# Mutations in a minibinder against phosphoribosyl-AMP cyclohydrolase

The binder covered one face of a helix in bacterial phosphoribosyl-AMP cyclohydrolase, together with the loop leading into it. This surface had threonines at one end, a valine in the middle, and an alanine and lysines at the other end.

Target sequence: MKKFTQVAIASLLIGGAVLPAAARQKDIDHSITETEVLVAQKAWCKALVDISAANASGGQEAAKALAEKVIDSAYAYQSGAVLFKPTLAASPQTFRTARDGALAYFVGGNPAFPNDTGFALKGWTKCEIQNSAVLIHRDTASTMGNVMFTGPDGKVTTVDKTWSFVKDDAGKLRIVVHHSSLPYASR

Starting binder, 86 residues: SEEERAMRIVREAARLVEEILEIFAKADDGESEEEKMEEIINLIYMFFKEKGLSDKEIAKYSTYLRDKYGDEFKSPRAAYLRRRAQ

The two are predicted to dock like this:
Amino acid sequence: MKKFTQVAIASLLIGGAVLPAAARQKDIDHSITETEVLVAQKAWCKALVDISAANASGGQEAAKALAEKVIDSAYAYQSGAVLFKPTLAASPQTFRTARDGALAYFVGGNPAFPNDTGFALKGWTKCEIQNSAVLIHRDTASTMGNVMFTGPDGKVTTVDKTWSFVKDDAGKLRIVVHHSSLPYASR
Amino acid sequence: SEEERAMRIVREAARLVEEILEIFAKADDGESEEEKMEEIINLIYMFFKEKGLSDKEIAKYSTYLRDKYGDEFKSPRAAYLRRRAQ
């Protein structure tokens, strides 16, 4: 009890002692913060692991139902095209600029995308993000960095990933660019 | 006004807290409840800094959020389960 109280108060007060330049209060209102980007990225990672768990417990249909909710809440497909190029999409269908292509990539089972086996069905147990940079410009934010996926055997797959976000009319961050690739491996 | 802007920022922080709590409530991600709580507090602090709040405002509004979500900061999973039961 004493430790928890001290940690909570000390963490807030230690953090609160730092005076950002923006103490002037007038700088900000409608911009995206880096913190909001980090939370949106963490939510995406959590959702991926949750879809994998839904597949393990309820099969592809359960995973698909959850993936639809996740895509409809995290991506901006309802506003137009999303610039999505996922790692495992095979030629000639590498760009998933419409909702159905994104859904097929994550959970498979769509004959229009016969090479999709469902990236989210691979039993991911952990997903971590390490940004190299976060670029904030007004109502748009972009990130470049790595995402590390831990599989059911504990093996980690690392990808290079670029995201861009906009804030929708409800104040929620939406993915508008999602590019992912394996790091180039030279011999 | 400054006060209206600050209260909008606090409402935004509250929505962010609720999102973070939901993320942690379902996860068996290897983090302890203490580690999750510390991460939540740090994210809220970073958010307030980025919004340009003063030290006094950060302390005040962090206290407000702690009072509003106190039990949830201690156990995000238990708080999530209580919300679902309603």

From the binder's first helix, L16 and I20 rested on target V39, I23 on target A43 and K46, and F24 on target K42. From its second helix, E39 formed a salt bridge with target K42, L43 lay against target T35 and V39, and F47, E50 and K51 gathered around the target stretch from T33 to E36. All structures and effects came from computed models of the interface, not from measurements.

## L43F

The L43F mutation tended to leave predicted binding unchanged. Like the leucine before it, the phenylalanine in the second helix lay against target T35 and V39. The binder shifted, and its F47 lost a backbone hydrogen bond to target T35. The site apparently had room for a larger hydrophobic group but gained nothing from it, and the starting design was kept.

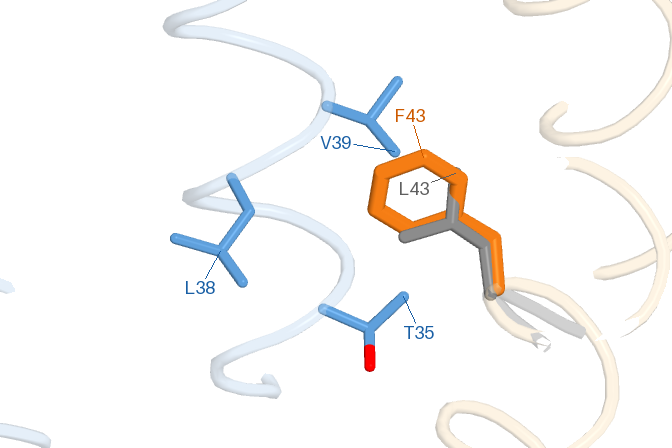
L43F beside target T35, L38 and V39 (blue), with the old side chain in gray, the new one in orange and the old binder laid onto the new pose. In every panel, a dashed line is a polar contact in that particular model; the description keeps to bonds found in a majority of the models.

## R5K/R8K/K51G

The predicted effect of R5K/R8K/K51G was much weaker binding. In the first helix, R5 had made no stable contact and R8 had only grazed target D29, whereas K51 in the second helix had rested on target T33. The mutant could not be placed reliably. Glycine removes the side chain and loosens helices, making K51G a plausible cause, though it was not tested alone.

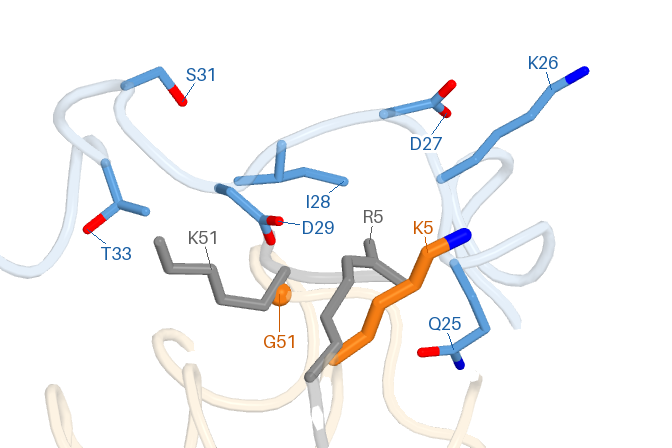
K51G and R5K laid onto the earlier design's pose, near target residues including D27, D29, S31 and T33.

## K51F

Introducing K51F alone greatly decreased predicted affinity. The lysine had touched target T33, and with phenylalanine in its place no dependable binding arrangement emerged. The neighbouring target loop, which included D29 and S31, probably suited a flexible, positively charged side chain better than a rigid nonpolar ring.

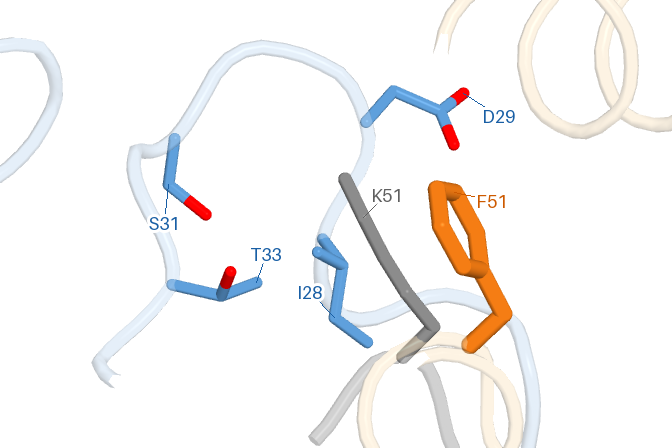
K51F laid onto the earlier design's pose, with target I28, D29, S31 and T33.

## L43P

With L43P, affinity was expected to stay about the same. Proline kept only a faint contact with target T35 and none with V39. As the binder shifted, I23 left target K46, and F24 and E39 lost their interactions with target K42. Binder E12 gained a salt bridge to target K167, although E4 and E12 also approached the like-charged target D27 and E36. The new bridge may have compensated, but the contacts did not fully explain why a helix-breaking residue was tolerated. Leucine was retained.

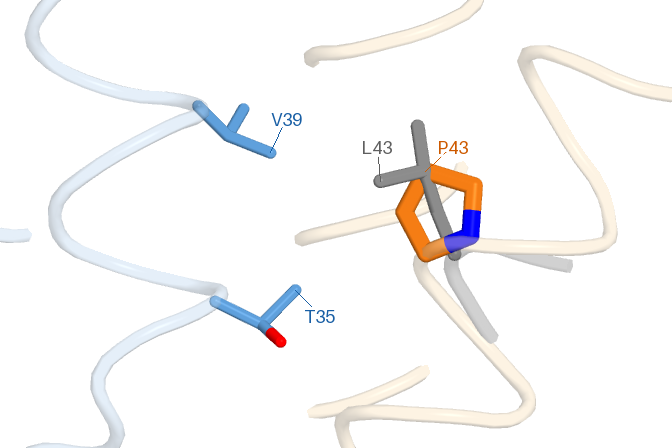
L43P with target T35 and V39, the old binder laid onto the new pose.

## E2F/I41G/L43Q

The predicted affinity of E2F/I41G/L43Q came out far behind that of the best design so far, and its position on the target was uncertain. Of the original residues, only L43 had made steady contact, with target T35 and V39. Because proline had been tolerated there, lost leucine packing alone seemed an insufficient explanation. Polar glutamine beside a valine, or a second helix destabilized by glycine, may have contributed.

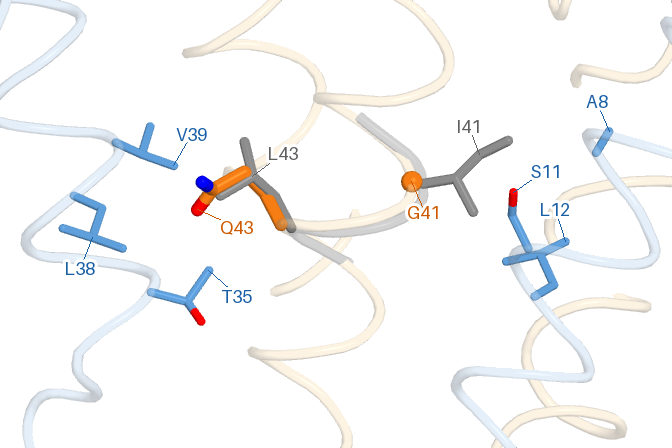
L43Q and I41G laid onto the earlier design's pose, with target A8, S11, L12, T35, L38 and V39.

## K26G/A27T

The binder was given K26G/A27T, and the predicted outcome was an improvement. At the end of the first helix, G26 gave up the lysine's slight contact with target D50, while T27 in the following loop brushed target K46 as alanine had. The binder shifted and its F24 left target K42. These contacts did not explain the gain, which may have come from a change in the turn between helices. Both mutations were carried forward.

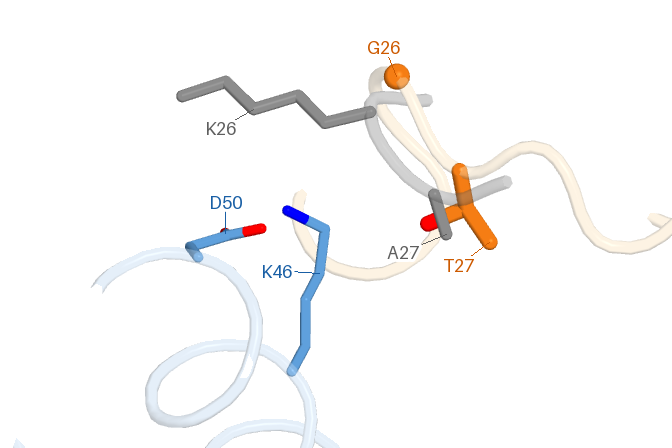
K26G and A27T with target K46 and D50.

## I23E/K51A

The I23E/K51A mutant tended toward far worse predicted binding and had no reliable placement. In the best design so far, I23 had nestled against target K42, A43 and K46. Binder K51 had touched target T33 and paired with D29, despite the like charge of target K167 nearby. Either putting a charge into a nonpolar contact or removing the salt bridge could have been responsible.

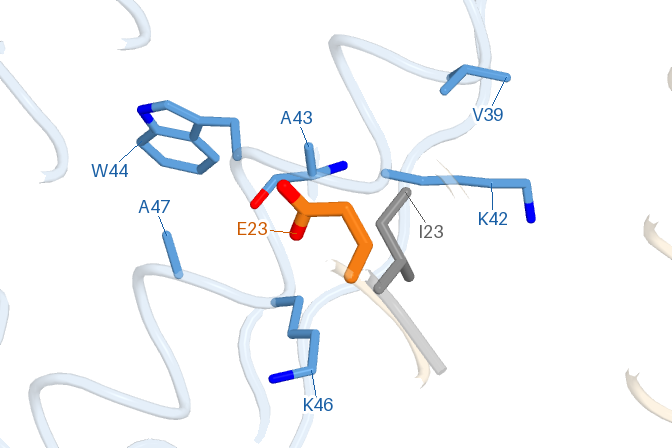
I23E laid onto the earlier design's pose, near target residues including V39, K42, A43 and K46.

## I23Y

The modelled effect of I23Y was weaker binding. Tyrosine still reached target K42 and K46 from the first helix but lost A43, and a new contact between binder E19 and target V39 did not make up the difference. Isoleucine probably fitted the shallow hollow over the alanine, between the lysine stems, better than a broad ring did.

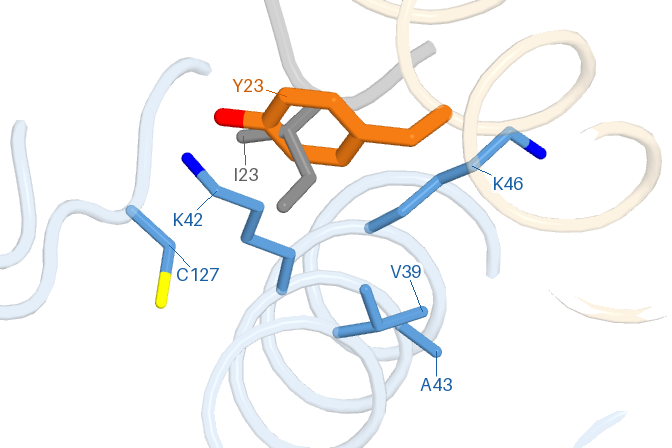
I23Y with target V39, K42, A43, K46 and C127.

## R8A/F47Y

Introducing R8A/F47Y left predicted affinity essentially unchanged. Tyrosine preserved the ring's contacts with target T33, T35 and E36 and made a backbone hydrogen bond to T35, while A8 lost the arginine's marginal contact with target D29. Binder E19 met target V39, and binder E12 moved away from the like charge of D29. Either aromatic residue appeared acceptable at position 47, but neither mutation was kept.

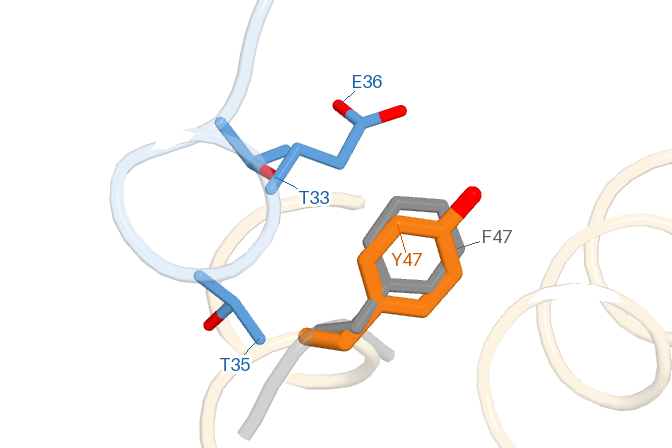
F47Y with target T33, T35 and E36.

## E22I/F47L

With E22I/F47L, affinity was expected to fall sharply. Binder position 22 skimmed target K46 both before and after, but L47 reached only target T35, losing T33 and E36. Nearby, binder L43 left target T35, K51 left T33, and E50 lost its hydrogen bond to the E34 backbone. New contacts from binder E19, F24 and E50 to target V39, K42 and T33, respectively, did not compensate. The ring may have seated this whole end of the interface, although E22I could not be excluded as a cause.

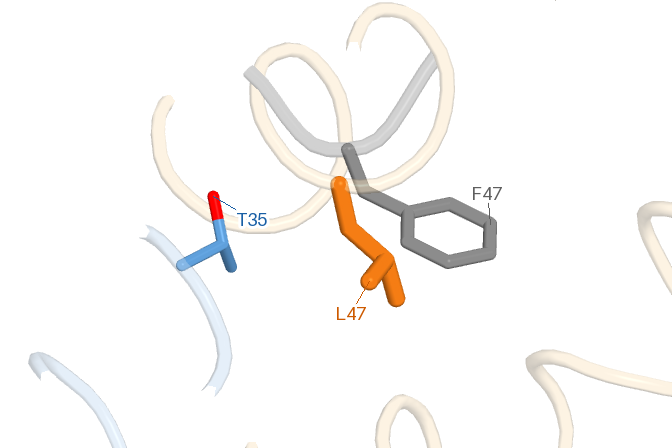
F47L with target T35, the old binder laid onto the new pose.

## I20L

Set against the best design so far, the I20L mutant came out ahead in predicted affinity. Leucine lay on target V39 just as isoleucine had, and a shift of the binder brought the neighbouring E19 onto the same valine. That extra contact had also appeared in mutants that did not improve, so leucine's different branching or greater preference for helices may have mattered more. I20L was carried forward with K26G/A27T.

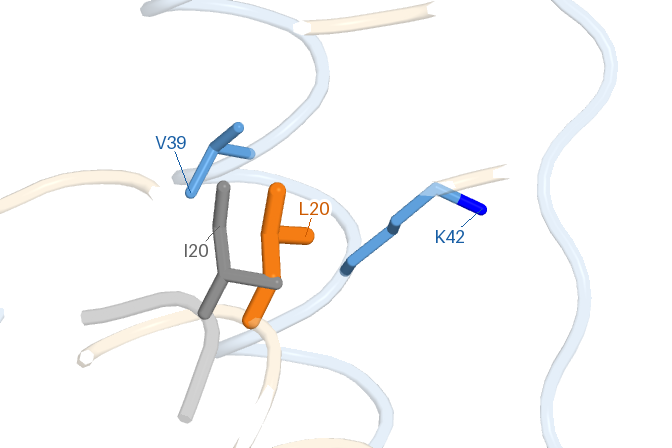
I20L with target V39 and K42.

## L16F/E39G

The binder was altered by L16F/E39G, and predicted binding declined steeply. In the first helix, phenylalanine kept the leucine's contacts with target E36 and V39. In the second, glycine abolished the salt bridge to target K42. Loss of that charge pair, along with a more flexible helix, offered the simplest explanation, but the bulkier F16 might also have disturbed the fit.

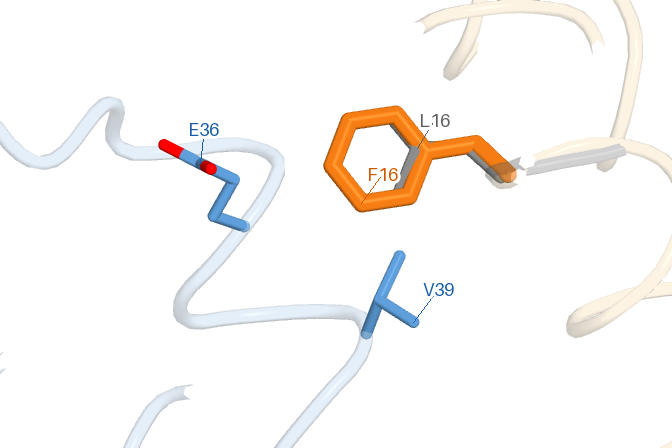
L16F with target E36 and V39, the old binder laid onto the new pose.

## A25Y/E50T

The A25Y/E50T pair tended to worsen predicted binding. Binder E50 had hydrogen-bonded to target T35 and to the backbone of E34 and T35, whereas the shorter threonine merely touched T33. Binder K51 also left target T33, while L43 gained a backbone hydrogen bond to T35 and Y25 grazed K46. A carboxylate suits the exposed backbone amides at the start of a helix, so losing this cap probably outweighed any relief of repulsion from target E34. The two mutations were not tested separately.

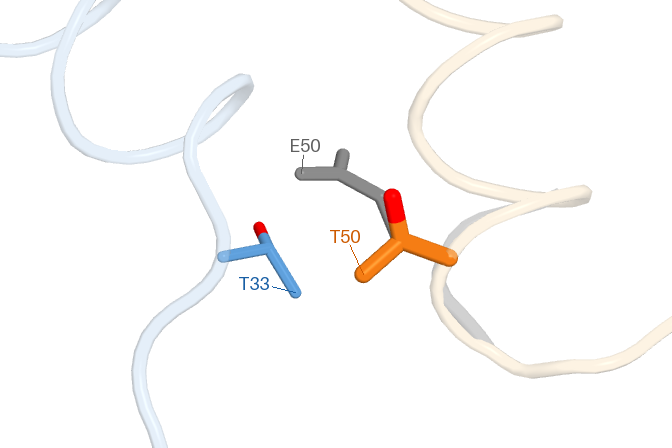
E50T with target T33, the old binder laid onto the new pose.

## R15L/I23V/F47P

The computed effect of R15L/I23V/F47P was far weaker binding, with no trustworthy placement on the target. Binder R15 had only brushed target A170 and G171, but I23 had covered K42, A43 and K46, and F47 had covered T33, T35 and E36. Valine shortened one side chain, and proline removed the ring and may have distorted the second helix, so both ends of the interface probably suffered.

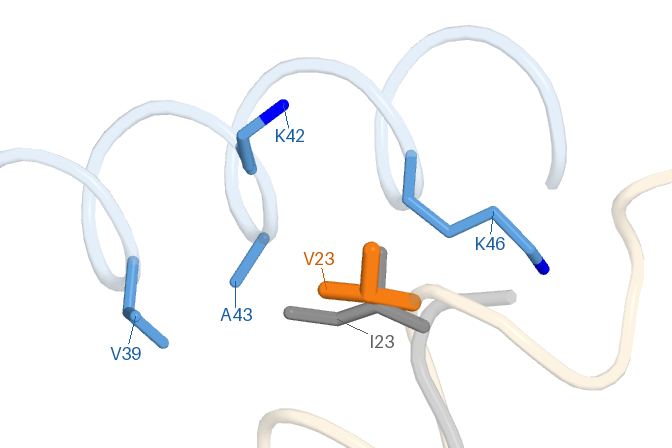
I23V with target V39, K42, A43 and K46.

## I23F/A25L

Introducing I23F/A25L greatly decreased predicted affinity, and the binder adopted a different orientation. Binder position 25 made no lasting contact with either side chain. Phenylalanine, like tyrosine before it, retained target K42 and K46 but missed A43. This again suggested that a ring fitted poorly at position 23, although A25L may have added to the loss.

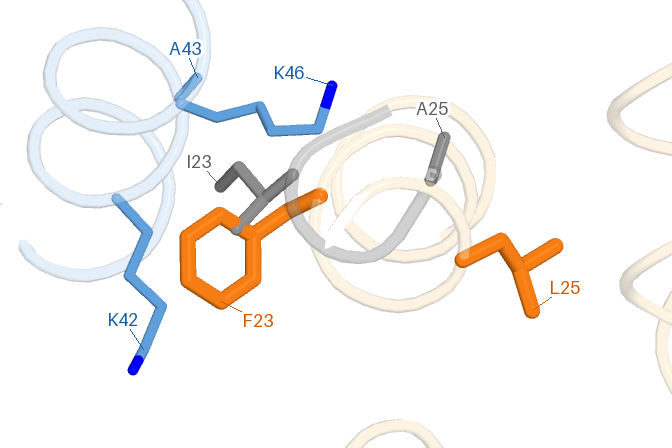
I23F and A25L with target K42, A43 and K46, the old binder laid onto the new pose.

## E33D/K56E/P76M

With E33D/K56E/P76M, affinity was expected to increase. Position 33 lay in the binder's second helix and positions 56 and 76 in its third, and none touched the target steadily before or after. The binder shifted, but direct contacts did not account for the gain. Replacing proline may have steadied the third helix, or added negative charge may have suited the target's lysines. All three mutations were carried forward.

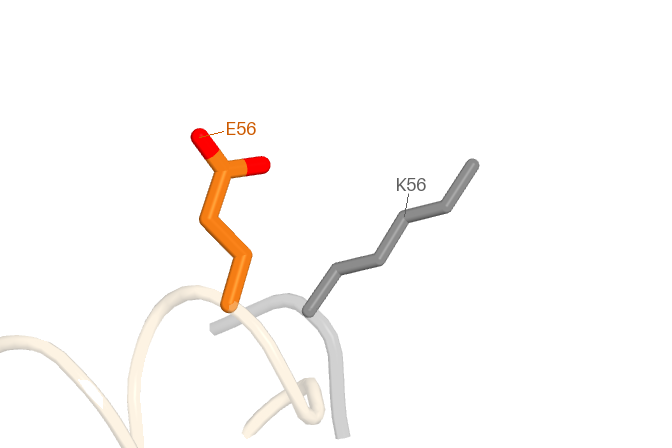
K56E, with no target residue close enough to be drawn.

## I23W/Y69K

The predicted affinity of I23W/Y69K came out far behind that of the best design so far. Tryptophan kept target K42 and K46 and reached C45, but lost A43, while position 69 in the third helix made no stable contact. In the shifted complex, binder V10 met target A8, and binder E12 paired with target K167 while nearing the like-charged E36. Y69K was not tested alone, but the result matched the poor showing of the other rings at position 23.

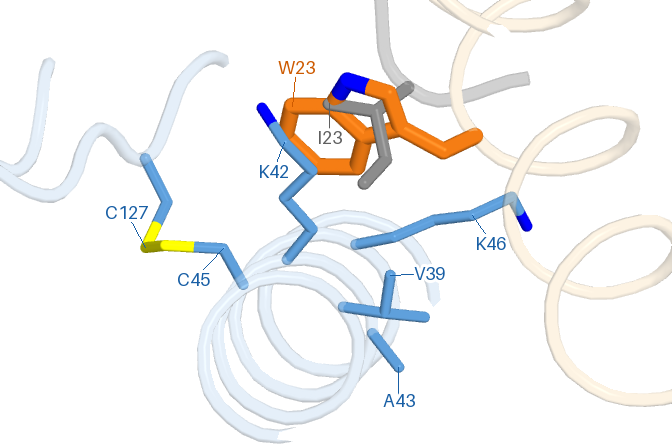
I23W with target V39, K42, A43, C45, K46 and C127.

## I20L/K26G/A27T/E33D/K56E/P76M

The best design overall carried I20L/K26G/A27T/E33D/K56E/P76M. It was predicted to bind far better than the starting design, and its interface was modelled with confidence.

Final sequence: SEEERAMRIVREAARLVEELLEIFAGTDDGESDEEKMEEIINLIYMFFKEKGLSDEEIAKYSTYLRDKYGDEFKSMRAAYLRRRAQ

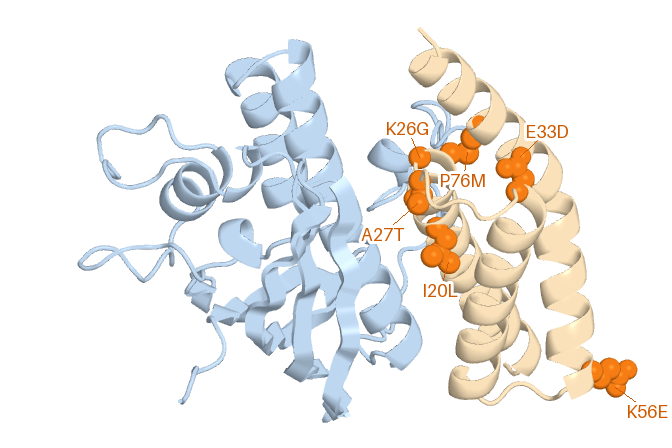
The whole final complex, with the target in pale blue, the binder in pale orange and side chains that differ from the start as orange spheres.

## What the target favored in a binder

Along the binder's first helix, the predictions favored medium-sized aliphatic side chains: L16 on target E36 and V39, L20 on V39, and I23 between K42, A43 and K46. Single mutations supported leucine over isoleucine at position 20 and isoleucine over tyrosine at position 23. On the second helix, the predictions favored an aromatic ring at position 47 across target T33, T35 and E36, and a glutamate at position 50 to cap the target helix. Position 43 was more permissive, accepting phenylalanine or proline.

Complementary charges bordered these contacts in the final model, with binder E19 paired to target K172, E39 to K42, and K51 to D29. Predicted gains also came from grouped mutations at the end of the first helix and away from the interface, for reasons the contacts left open.

The predictions disfavored aromatic residues at position 23, each of which lost target A43, and every mutant that replaced I23 or K51 fell behind. They also argued against removing the ring at position 47 or the glutamates at positions 39 and 50, and against glycine in the second helix, although that evidence came only from combined mutations.